# Tuning an antibody against ribosomal protein bL17

The starting design is an antibody Fv whose heavy chain (HC) and light chain (LC) sit against a largely helical face of bL17, a large ribosomal subunit protein from the PVC group of bacteria. All structures and binding outcomes here are computed, not measured.

Target: MQHARKKFRVGRTSSHNRCMLANMLKSLIHNERIETTLPKAKELRRHADKMITLAKKNTLAARRLAVGRLMVRYNTLTSKEARQVKAGDLSAYNVDRRVIGKLFDVLATRFSSRNGGYTRILKLQNRVGDNAQKCIIEFLA

Starting design: VH: EVQLVESGGGLVQPGGSLRLSCAASGFTDDYQLYHWVRQAPGKGLEWVAYILANYGVTYYADSVKGRFTISADTSKNTAYLQMNSLRAEDTAVYYCARPLLGYGFGGFAYWGQGTLVTVSS VL: DIQMTQSPSSLSASVGDRVTITCRASQSDFYSVAWYQQKPGKAPKLLIYSTDTLASGVPSRFSGSRSGTDFTLTISSLQPEDFATYYCQQRTVKSSTFGQGTKVEIK

Residues are numbered sequentially along each chain, and those without an HC or LC label belong to the target. CDR-H3 lies in the middle of the site, reaching R63, G101 and D105. CDR-H2 covers V106, T109, R110 and S112, while the light chain meets the region around N58.

## HC G104S

The first mutant, HC G104S in CDR-H3, is predicted to bind more weakly. The glycine's backbone hydrogen-bonds to D105, whereas the serine version has no reliable pose. Even a small side chain may crowd this close approach.

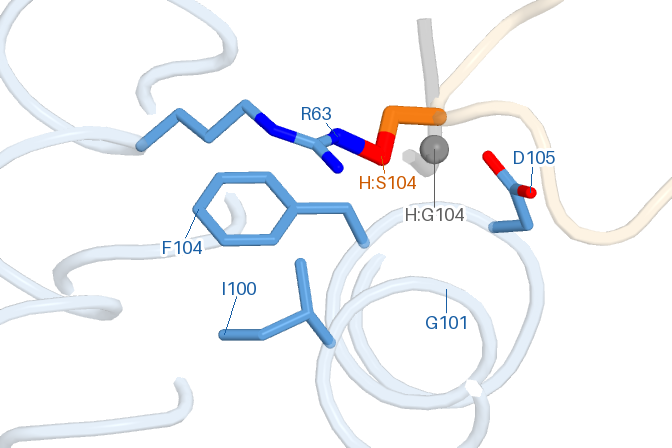
HC G104S near target R63, F104 and D105, with the old side chain gray, the new one orange and target residues blue. The close-ups each come from a single predicted structure, whose polar contacts are dashed; the discussion ignores those that don't recur across predictions.

## LC R91H

With LC R91H in CDR-L3, predicted affinity falls sharply. The arginine makes a backbone hydrogen bond with N58, and the histidine mutant cannot be placed with confidence. A shorter, mostly neutral side chain may fail to support that arrangement.

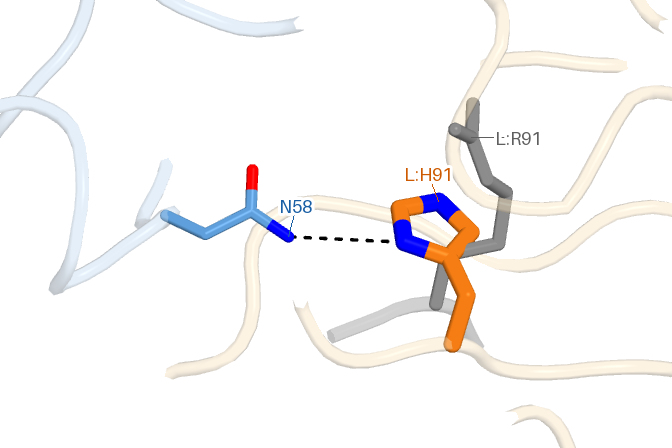
LC R91H beside target N58.

## HC Y31W

HC Y31W is predicted to be tolerated, with little change either way. Tryptophan rests against K102 and V106 just as tyrosine does, suggesting that either ring suits this CDR-H1 position. The tyrosine stays.

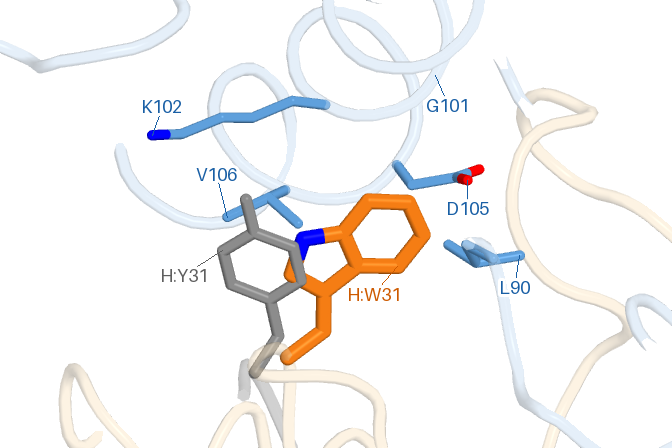
HC Y31W with target K102, D105 and V106.

## HC G26F

Predicted affinity is lower for HC G26F. This CDR-H1 glycine has no lasting contact with the target, and the mutant's pose is uncertain, so contacts offer no explanation. The loop may need glycine's flexibility.

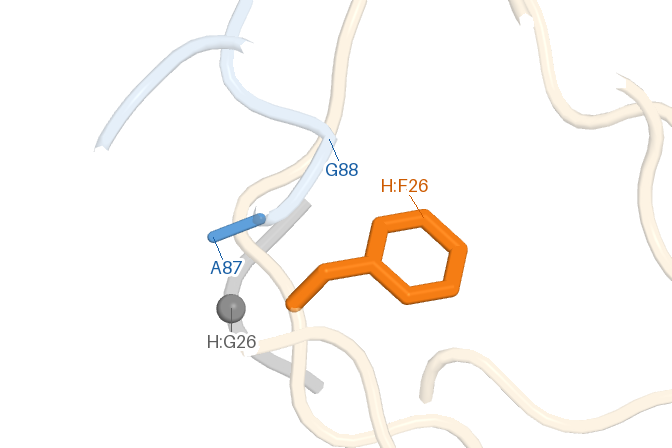
HC G26F near target A87 and G88.

## HC D29E

HC D29E, also in CDR-H1, is predicted to bind much more tightly. Neither acid touches the target consistently. Elsewhere, HC Y59 gains a hydrogen bond to the S113 backbone, and HC Y103 gains a backbone hydrogen bond with D105. Packing is lost between HC Y31 and K102, HC L52 and V106, and HC Y103 and R63.

The benefit seems indirect, perhaps a resettling of the loops. This mutant becomes the best design so far.

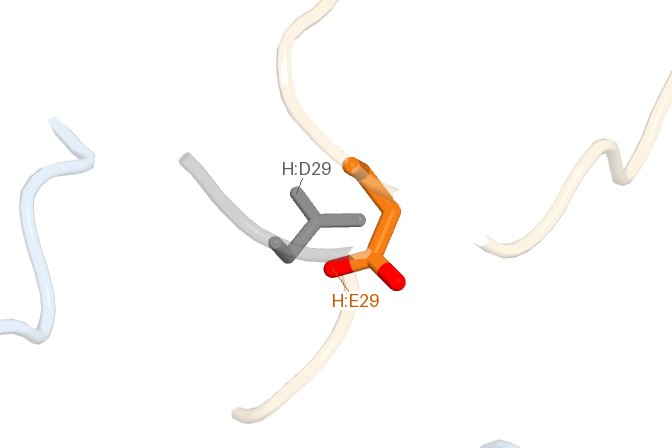
HC D29E, with no target residue close enough to draw.

## HC G102K

On that background, HC G102K is predicted to be very damaging. Lysine keeps the glycine's backbone hydrogen bond with D105, lies against V85 and bonds to its backbone. HC Y103 also picks up packing on R63 and I100.

These added contacts do not explain the loss. Fitting a long, charged side chain here may strain CDR-H3.

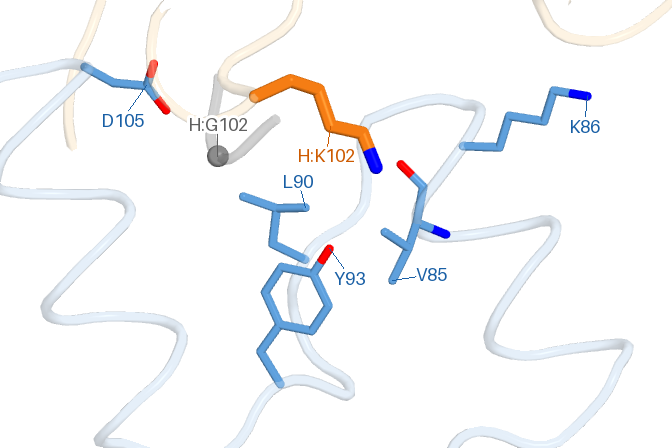
HC G102K near target V85, K86 and D105, with the old binder laid onto the new pose.

## HC F105W

Predicted affinity holds about level with HC F105W in CDR-H3. The backbone hydrogen bond with D105 survives, while phenylalanine's packing on N58 disappears. The backbone may matter more than the choice of ring, and phenylalanine is retained.

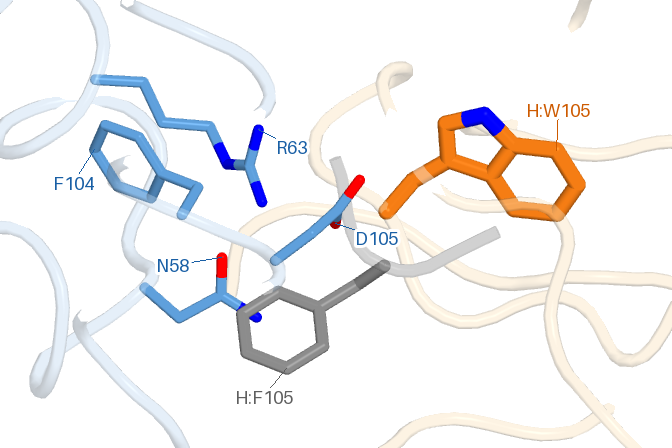
HC F105W among target N58, R63, F104 and D105.

## LC Y31V

LC Y31V in CDR-L1 lowers predicted affinity. Tyrosine grazes N58 and T59, while valine brushes only T59. New hydrogen bonds from HC Y103 to Y93 and from HC Y110 to the A87 backbone do not rescue it. Valine may be too short to cover this loop.

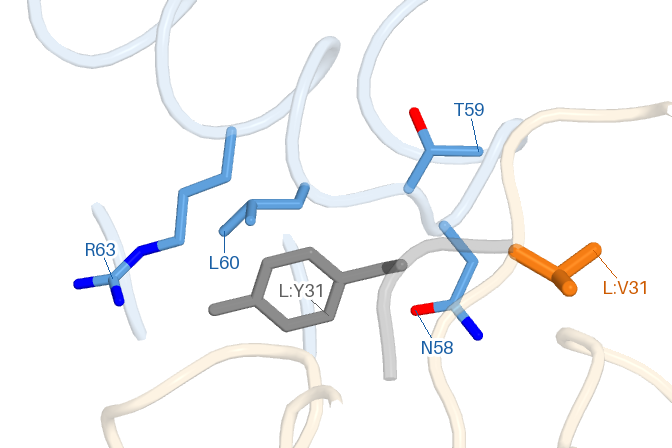
LC Y31V beside target N58, T59, L60 and R63.

## HC L100N

The CDR-H3 mutant HC L100N is predicted to bind more weakly. Both residues only skim D105, so the contacts reveal little. Leucine may provide hydrophobic support within the antibody that polar asparagine cannot.

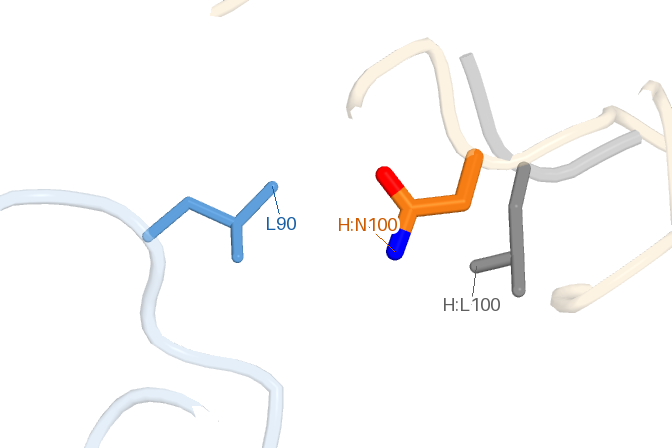
HC L100N near target L90.

## LC F30I

Predicted affinity rises with LC F30I. Isoleucine, like phenylalanine, makes only glancing contact with N58, but its surroundings change. LC D29 forms a backbone-to-backbone hydrogen bond with L60, LC S32 gains a backbone hydrogen bond with N58, and HC F105 packs against K57.

The smaller, branched side chain may let CDR-L1 settle closer. The mutation joins HC D29E in the best design so far.

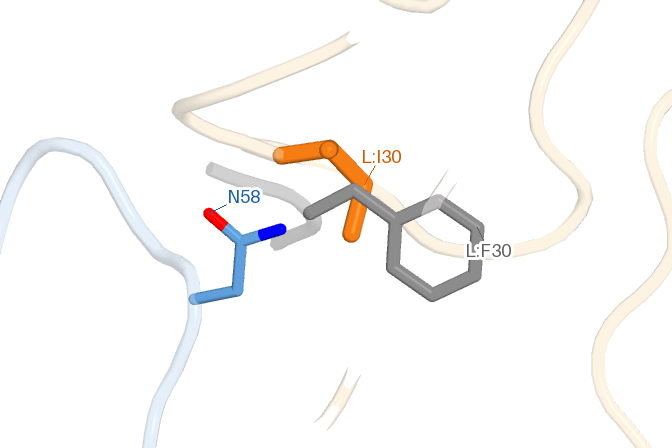
LC F30I beside target N58.

## HC V57T

HC V57T in CDR-H2 leaves predicted affinity essentially unchanged. Valine leans on R110, whereas the similarly shaped threonine hydrogen-bonds to its backbone. HC Y50 gains a hydrogen bond to S112, and HC L101 loses its packing on D105. The exchanges appear to cancel, and valine remains.

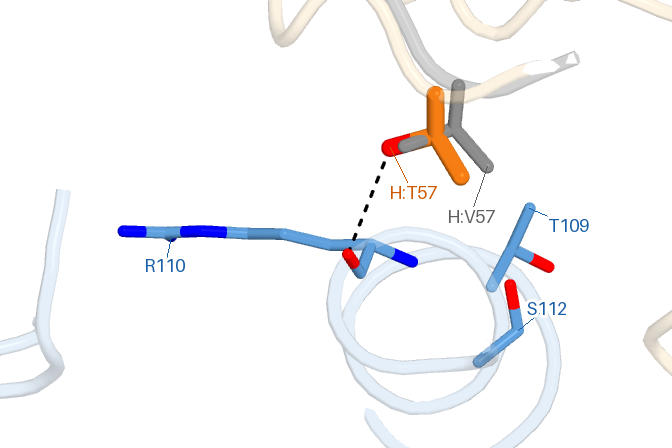
HC V57T with target T109, R110 and S112.

## HC L52S

For HC L52S, predicted affinity is far lower. This CDR-H2 leucine nestles against T109 and R110, and no dependable pose emerges with serine. A small polar residue probably cannot cover threonine's methyl group and arginine's hydrocarbon stem.

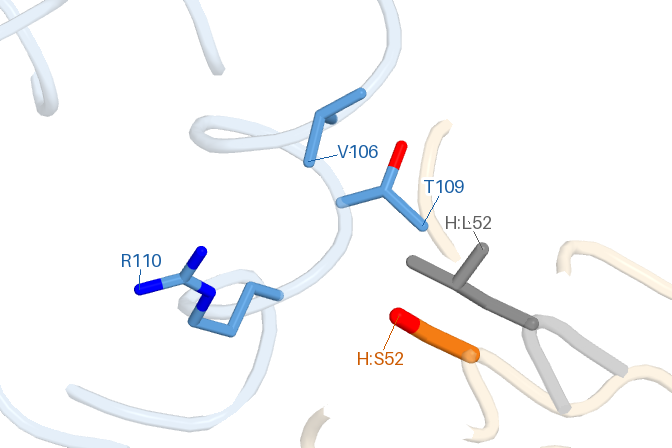
HC L52S facing target V106, T109 and R110.

## HC G106H

HC G106H is predicted to bind much more weakly. Glycine lightly touches D105, but histidine finds no stable partner on the target. HC Y103 leaves G88, HC F105 leaves K57, and LC D29 loses its bond with L60, although LC S56 gains packing on K86. The added bulk in CDR-H3 seems to disturb both chains.

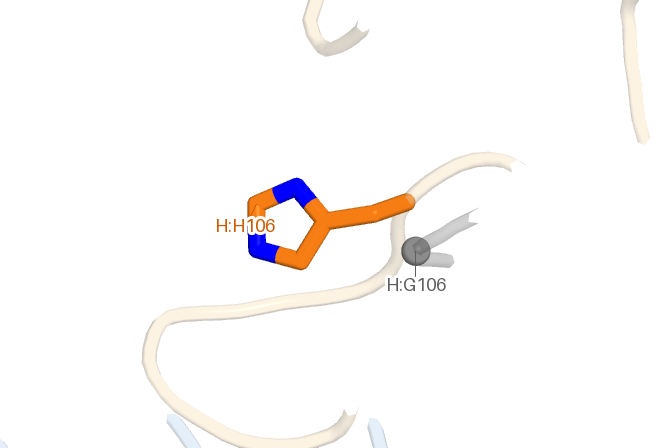
HC G106H, with no target residue within drawing range.

## LC D29K

LC D29K brings a steep fall in predicted affinity. Aspartate packs on T59 and pairs its backbone with that of L60, while lysine merely grazes T59. LC Y31 loses its backbone bond with N58 and its packing on R63, and HC Y103 slips off G88. HC Y31 gains hydrogen bonds to E32 and K102 and packs on the latter, without offsetting the loss.

Reversing the charge near a lysine- and arginine-rich surface may push CDR-L1 away.

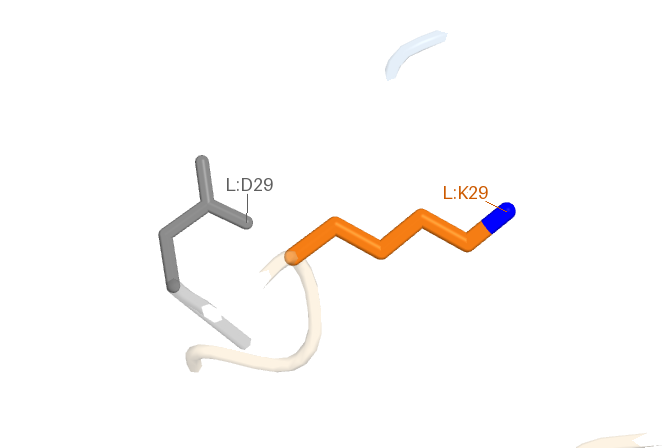
LC D29K, with the old binder laid onto the new pose and no target residue close enough to draw.

## The final design

The best design overall carries HC D29E and LC F30I. It has a confidently modelled interface and is predicted to bind much more tightly than the start.

Final design: VH: EVQLVESGGGLVQPGGSLRLSCAASGFTEDYQLYHWVRQAPGKGLEWVAYILANYGVTYYADSVKGRFTISADTSKNTAYLQMNSLRAEDTAVYYCARPLLGYGFGGFAYWGQGTLVTVSS VL: DIQMTQSPSSLSASVGDRVTITCRASQSDIYSVAWYQQKPGKAPKLLIYSTDTLASGVPSRFSGSRSGTDFTLTISSLQPEDFATYYCQQRTVKSSTFGQGTKVEIK

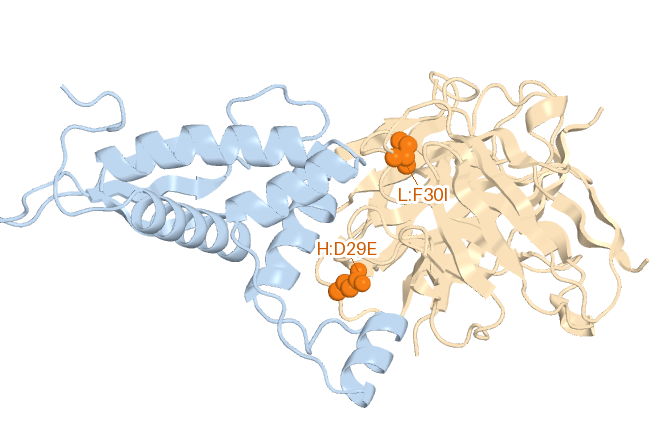
The final complex, with the target pale blue, the binder pale orange and the mutated side chains as orange spheres.

## What this target wants

The predictions favor a CDR-H3 whose backbone, from HC G102 to HC F105, hydrogen-bonds with D105. They favor glycine at HC 102, 104 and 106, leucine at HC 100, and either phenylalanine or tryptophan at HC 105.

Around T109 and R110, they favor hydrophobic cover from HC L52, with valine or threonine at HC 57. HC 31 accepts tyrosine or tryptophan against V106. Along N58 to L60, the preferred set is LC D29, LC I30, LC Y31 and LC R91, all engaging or bordering a loop held largely through backbone hydrogen bonds.

The changes to avoid, by these predictions, are adding side chains at the tested glycines (including HC G26), making either tested leucine polar, shrinking LC Y31, putting histidine at LC 91 and making LC 29 positive. Modest changes beside the interface, such as HC D29E and LC F30I, are favored over simply adding contacts.